Biochemist: Which surface of the target, the HTH-type transcriptional repressor KstR, does this minibinder cover?

Target: MNKTVTSREAILAASQKLVMEKGLQAVNMRTVASVCGVAVGSVYNYFPSKAELLTATVENVWREIFHMPEGSVQFLNFADSVAWVYERIQKGSKQYPGFFTLHSMSFAAGEKETGRLKMEQYFDHMKTELCRVLKMDQCVNPEAFNDKLTPRSFVDLVFTNITSSLLEEKRDCSALIEIIKRVIY

Starting binder: KLTKEEREEMAKEMEKETKEFVKKVLKETADDEELFLFSIFFASFIFVLRGVLTGSSSSSSFFDIIIRLLR

The two are predicted to dock like this:
């Protein structure tokens, strides 16, 4: 009886191990139960569906990638935020290659109109949030922007470079960070 | 320059907008397993990243926000 008691955390740890070893598509109720050494019904007690298990698993992988400690100090400026996010995603993609590669390639190759529209929405939301981070950055030179280079157009350029650099697997983004600093600080 | 209070209010607005956004996208993709996987990948990323960028934790996790949509 004691050995059949498991926890939500144990199930998620097993699921994350599957993601690391075999990718996100390897995660289902049976495979996670096998890794935990429990009956599949025990997994269902904590996650009534595959969708719930996957949702919790994906959140935990992202939290691990970003090292989300409770009470984290906010970044001091926009450039440091960009540099840190780049580093975390780059390192995370090496730790969880199936988590990043499979989804990116499947989405790009799928030719799904709904998928492309959702990707545009995700990117637009991310750019909007980056614009807000930029506005909150007290170090930004108030004269850095004008009618030809707006905060949003600047964020668009930065975002395009980040995504391109991640796809090319560049070791770092130091040139981008230097450009950001020279332009806005 | 924004005051501390104004930055805190902006962070709260960002959290509210992100919660609404992620619920919407997941609801719209719930019926297609492959598209659902893309949606949880990016929506969870956006939600977690927002917390990092604002230096604050949500009162609810991404899972907590989405679980009622899934049930």
């Amino acid at each position: 009886m004691n050995k059949t008691v498991t926890s939500r955390e144990a199930i998620l740890a097993a699921s994350q191990k599957l993601v690391m070893e075999k990718g996100l598509q390897a995660v289902n109720m049976r495979t996670v139960a096998s890794v935990c050494g429990v009956a599949v019904g025990s997994v269902y007690n904590y996650f009534p569906s595959k969708a719930e298990l996957l949702t919790a698993t994906v959140e935990n992988v992202w939290r691990e990638i970003f090292h989300m400690p409770e009470g984290s100090v906010q970044f001091l400026n926009f450039a440091d935020s960009v540099a840190w996010v780049y580093e975390r995603i780059q390192k995370g993609s090496k730790q969880y290659p199936g988590f990043f590669t499979l989804h990116s390639m499947s989405f790009a190759a799928g030719e799904k109109e709904t998928g492309r529209l959702k990707m545009e929405q995700y990117f637009d939301h991310m750019k909007t949030e980056l614009c807000r981070v930029l506005k909150m950055d007290q170090c930004v030179n108030p004269e850095a922007f004008n009618d030809k280079l707006t905060p949003r157009s600047f964020v668009d350029l930065v975002f395009t470079n980040i995504t391109s650099s991640l796809l090319e697997e560049k070791r770092d983004c130091s040139a981008l960070i230097e450009i950001i600093k020279r332009v806005i600080y | 320059k924004l005051t501390k209070e104004e930055r805190e209010e902006m962070a709260k607005e960002m959290e509210k907008e992100t919660k609404e956004f992620v619920k919407k996208v997941l609801k719209e993709t719930a019926d297609d397993e492959e598209l659902f996987l893309f949606s949880i990948f990016f929506a969870s990323f956006i939600f977690v990243l927002r917390g990092v960028l604002t230096g604050s934790s949500s009162s609810s996790s991404f899972f907590d926000i989405i679980i009622r949509l899934l049930r």

Structural biologist: A largely helical face. The binder's second helix lies against a hydrophobic patch around target W62, F66 and M126, while its first and third reach charged flanks. Every structure and binding outcome here comes from computation, not experiment.

Biochemist: True or false: E to D at position 17 with V to T at position 25, both in helix 1, weakens predicted binding.

Structural biologist: False, it strengthens it. D17 keeps the salt bridge to target R132. T25 still packs against target Y122, and its hydroxyl adds a hydrogen bond there, which plausibly helps, though neither substitution is tested alone. This becomes the parent sequence.

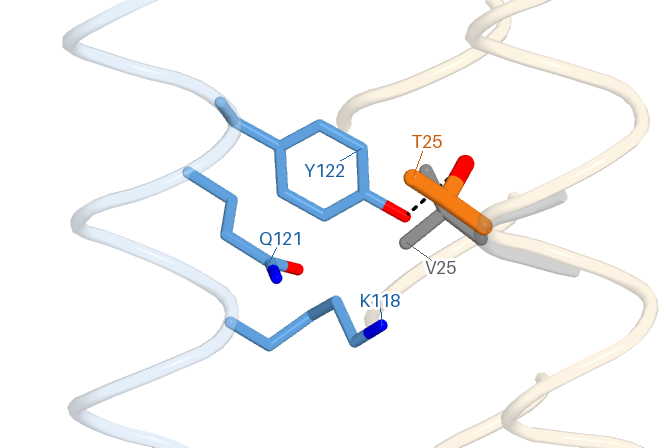
V to T at position 25 near target K118, Q121 and Y122, with the old side chain gray, the new orange and the target blue. The close-ups each come from a single predicted structure, whose polar contacts are dashed; the text follows the consensus of the predictions, so the two can differ.

Biochemist: Is D to E at position 17, with R to Y at position 50 in helix 2, deleterious?

Structural biologist: Yes, severely, in the prediction. E17 still pairs with target R132 but approaches the like-charged E129. Y50, like the arginine, only grazes E129. Repulsion may contribute, but the contacts hardly explain so large a drop.

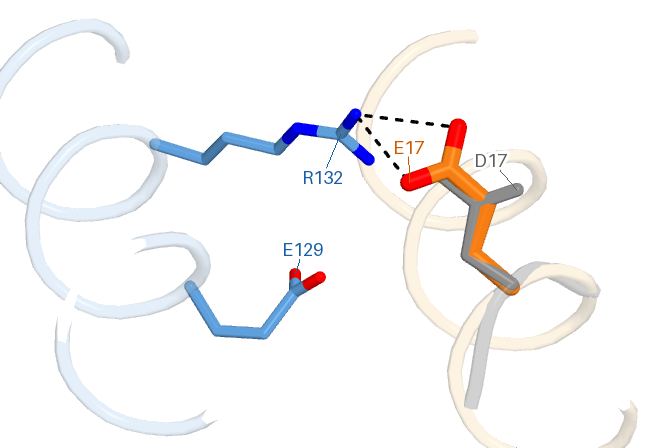
D to E at position 17, with target E129 and R132.

Biochemist: Your verdict on K to Q at position 1 and L to A at position 37: tighter, looser or the same?

Structural biologist: Much looser, as modelled. Terminal Q1 keeps a hydrogen bond to the backbone of target Q138 and adds one to V140. In helix 2, alanine loses leucine's packing against target L24, perhaps leaving a gap. Binder R71 also loses its salt bridge to target E52.

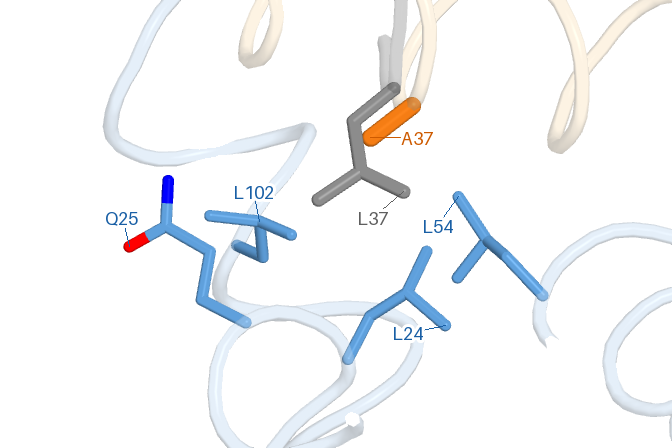
L to A at position 37, with target L24, Q25, L54 and L102.

Biochemist: Is E to K at position 28 with F to Y at position 62 worth pursuing?

Structural biologist: No, predicted binding is far worse. Reversing the charge in helix 1 removes the salt bridge to target K118. In helix 3, Y62 keeps a backbone hydrogen bond to target E59 but loses the packing on T55 and E59. Either loss could matter.

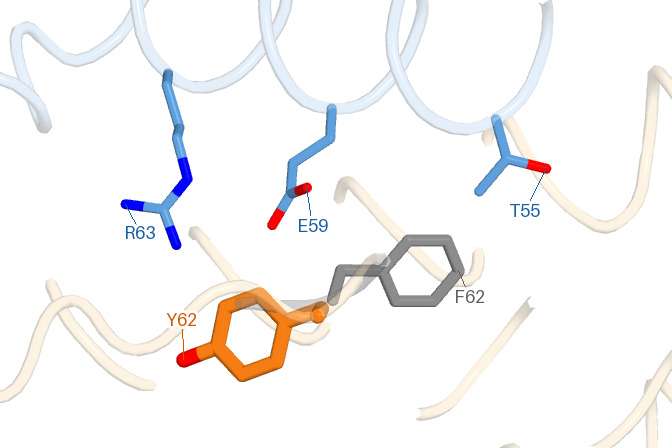
F to Y at position 62, with target T55, E59 and R63.

Biochemist: Does F to Q at position 38 with F to M at position 42 bind less or more avidly than the parent sequence?

Structural biologist: More avidly, by prediction. Both helix 2 residues keep target M119 and Y122, although Q38 gives up F107 and K118, and M42 gives up M126. Binder T25 gains a hydrogen bond to target K118, and binder T29 packs against that lysine. Slimmer, flexible side chains may let helix 1 settle better. This is the new parent sequence.

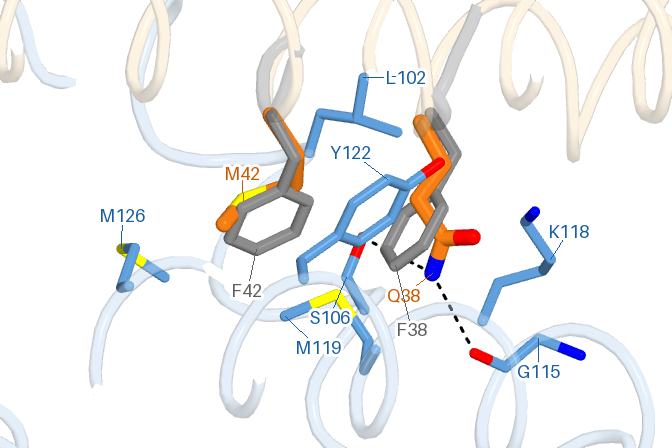
F to Q at position 38 and F to M at position 42, with target residues including K118, M119, Y122 and M126.

Biochemist: Does V to I at position 48 with R to F at position 50 weaken or strengthen binding?

Structural biologist: Neither; the prediction is steady. In helix 2, I48 adds target E59 and F66 to W62 and R63, while F50 reaches beyond E129 to M126, L130 and V133. Binder T18 and T25 each lose a hydrogen bond, possibly offsetting the extra packing.

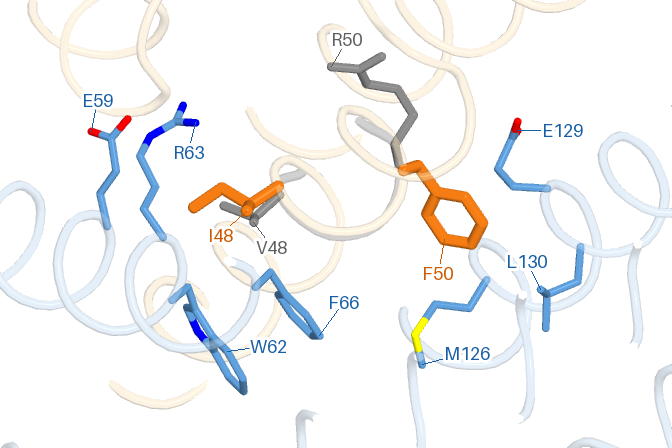
V to I at position 48 and R to F at position 50, with target residues including W62, F66, M126 and E129.

Biochemist: True or false: V to I at position 48 with I to V at position 66 weakens predicted binding.

Structural biologist: False; it barely shifts. I48 trades target R63 for E59, F66 and M68, and V66 in helix 3 keeps target T55. Both sites seem to tolerate a methyl group's difference.

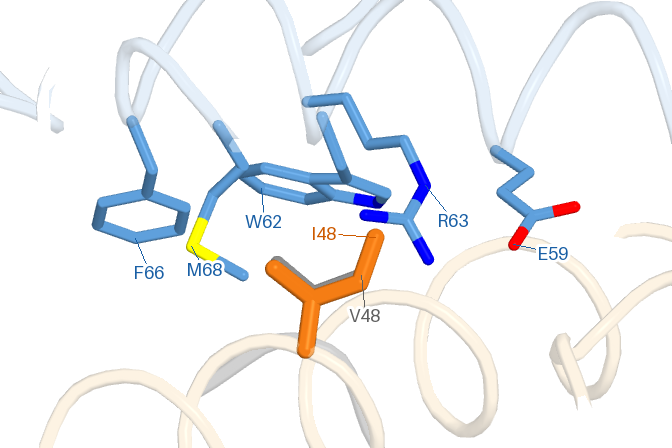
V to I at position 48, with target E59, W62, R63, F66 and M68.

Biochemist: Is D to Y at position 17 with F to I at position 45 deleterious?

Structural biologist: Yes, computed binding falls sharply. Y17 packs on target H125 but forfeits the R132 salt bridge. In helix 2, I45 keeps target W62 and M126 but loses F66 and I89, so the short, branched side chain may underfill the patch.

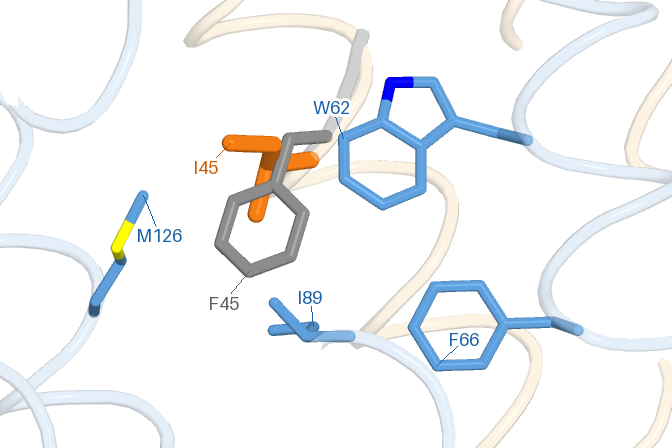
F to I at position 45, with target W62, F66, I89 and M126.

Biochemist: And the verdict on F to M at position 45 with S to T at position 61?

Structural biologist: About the same, as modelled. M45 loses target I89 but, unlike isoleucine, still reaches F66. In the loop, T61 merely brushes target E59 and R63, as serine does.

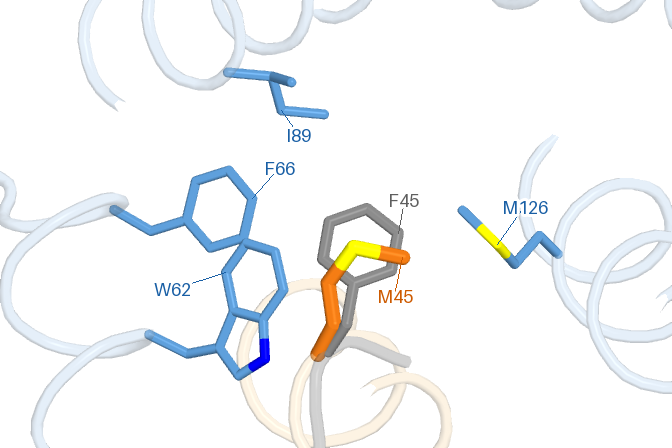
F to M at position 45, with target W62, F66, I89 and M126.

Biochemist: Is M to I at position 10 with I to K at position 67 worth pursuing?

Structural biologist: Not for predicted binding, which is essentially unchanged. I10 in helix 1 keeps target R132, K135 and M136. K67 in helix 3 loses most of isoleucine's contact with target E52 and forms no salt bridge, despite the opposite charge.

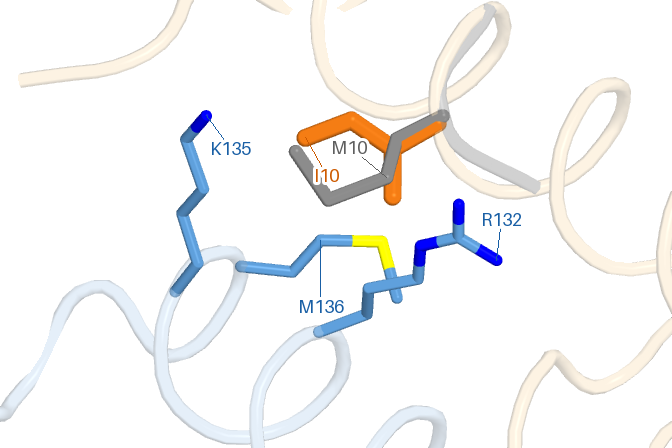
M to I at position 10, with target R132, K135 and M136.

Biochemist: Does F to M at position 45 with I to V at position 66 bind less or more avidly?

Structural biologist: About equally, by prediction. M45 again holds target W62, F66 and M126 without I89, and V66 retains target T55. Target F66 gains binder L49 and loses binder V52, perhaps an even exchange.

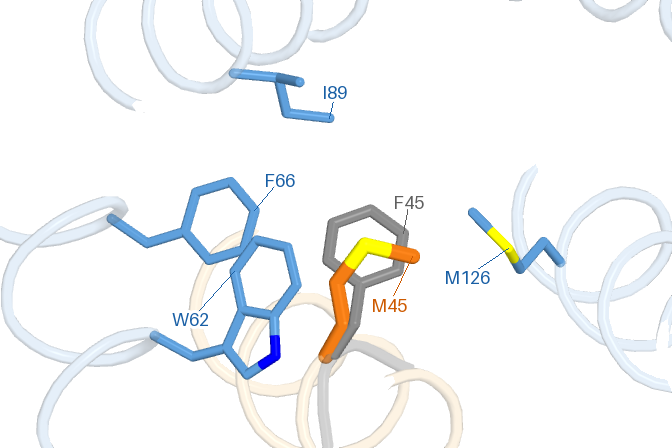
F to M at position 45, beside target W62, F66, I89 and M126.

Biochemist: Does L to M at position 37 with F to M at position 45 weaken or strengthen binding?

Structural biologist: Neither, in the model. M45 packs as before. M37 swaps target L102 for Q25 but keeps L24, which alanine scarcely reaches, suggesting that length matters here.

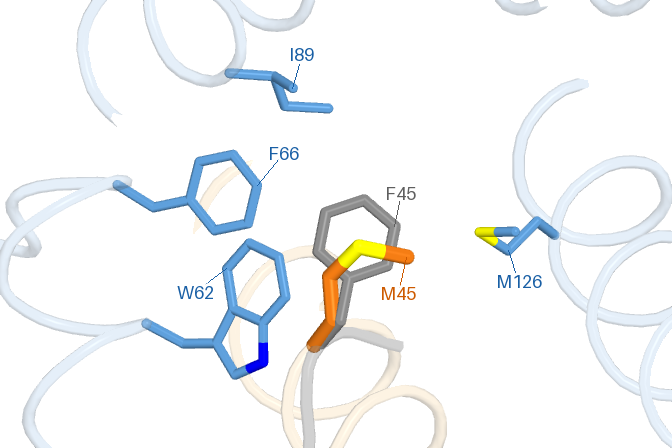
F to M at position 45, near target W62, F66, I89 and M126.

Biochemist: True or false: L to F at position 2 with T to F at position 25 weakens predicted binding.

Structural biologist: True, greatly. Near the terminus, F2 loses target K135 but gains a backbone hydrogen bond to Q138. F25 packs on target F107, K118 and Y122, yet only a backbone bond to K118 replaces threonine's hydrogen bonds to K118 and Y122. Bulk may be a poor substitute for that hydroxyl.

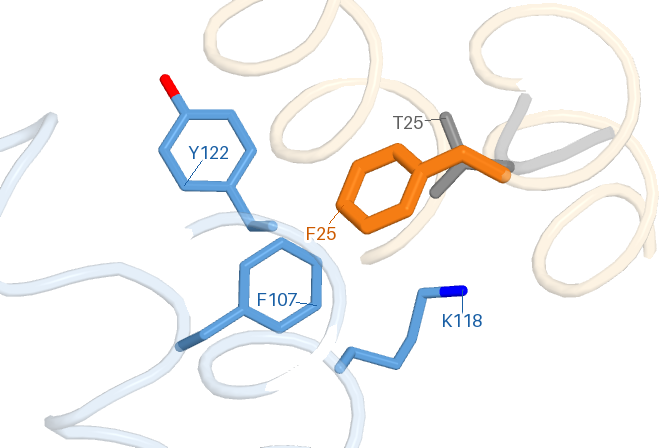
T to F at position 25, with target F107, K118 and Y122.

Biochemist: Is E to V at position 34 with L to T at position 49 deleterious?

Structural biologist: Yes, heavily, as computed. In helix 2, V34 loses the salt bridge to target K112, and T49 touches target F66 instead of V85, bringing a hydroxyl into hydrophobic surroundings. Either could be costly, and binder T25 loses its hydrogen bonds too.

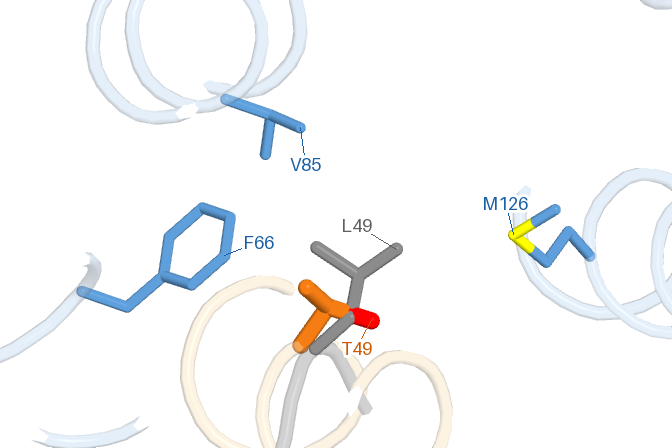
L to T at position 49, with target F66, V85 and M126.

Biochemist: Your verdict on T to E at position 29 with F to D at position 63?

Structural biologist: Far looser, by prediction. E29 in helix 1 loses contact with target K118. In helix 3, D63 gains a salt bridge to target R8, but sheds packing on E52 and T55 and sits near the like-charged E59. Those costs probably outweigh the new pairing.

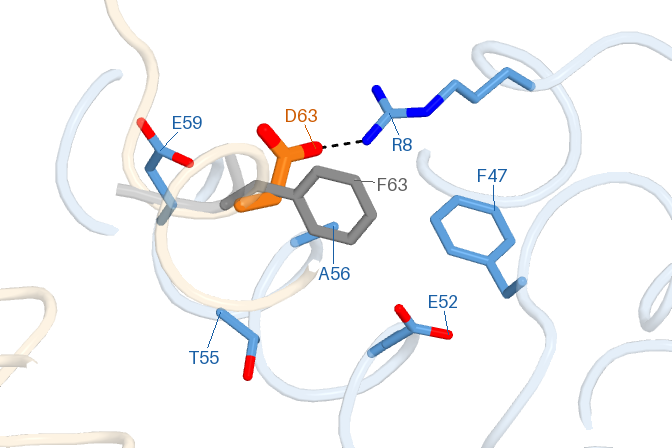
F to D at position 63, with target residues including R8, E52, T55 and E59.

Biochemist: Is E to R at position 34 with R to Y at position 71 worth pursuing?

Structural biologist: No, it is predicted to bind far worse. The parent's E34 and terminal R71 form salt bridges with target K112 and E52, respectively. Losing both may be responsible, but the variant has no reliable modelled placement, so its contacts are unknown.

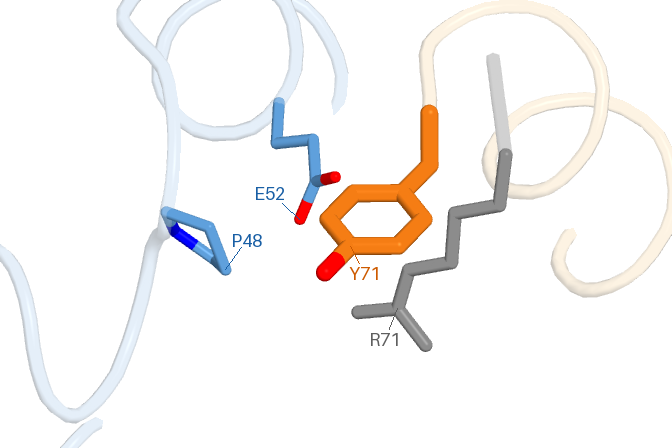
R to Y at position 71, overlaid on the parent's pose, with target P48 and E52.

Biochemist: Which design is best overall?

Structural biologist: The parent sequence from round five, carrying D17, T25, Q38 and M42. It has a confidently modelled interface and better predicted binding than the start.

Final binder: KLTKEEREEMAKEMEKDTKEFVKKTLKETADDEELFLQSIFMASFIFVLRGVLTGSSSSSSFFDIIIRLLR

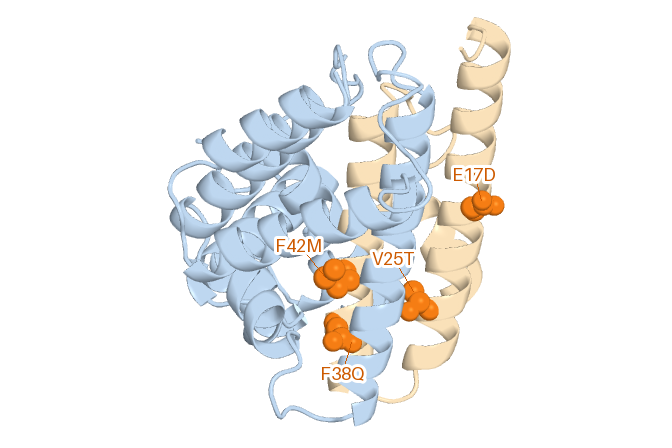
The final complex, target pale blue and binder pale orange, with side chains that differ from the start as orange spheres.

Biochemist: So what does this target want?

Structural biologist: The predictions favor a hydrophobic core: binder F41 against target W62, phenylalanine or methionine at 45 reaching target F66, leucine or methionine at 37, and leucine at 49. Around target Y122 they favor a small hydroxyl at binder 25, with glutamine and methionine at 38 and 42. On the flanks, keep binder F62 and F63, and the charges of binder D17, E28, E34 and R71, facing target R132, K118, K112 and E52. Binder positions 10, 48, 61, 66 and 67 look tolerant.

Because substitutions come in pairs, individual blame is uncertain, but the predictions argue against shortened core side chains, a bulky ring at 25, broken salt bridges and acids crowding target E59.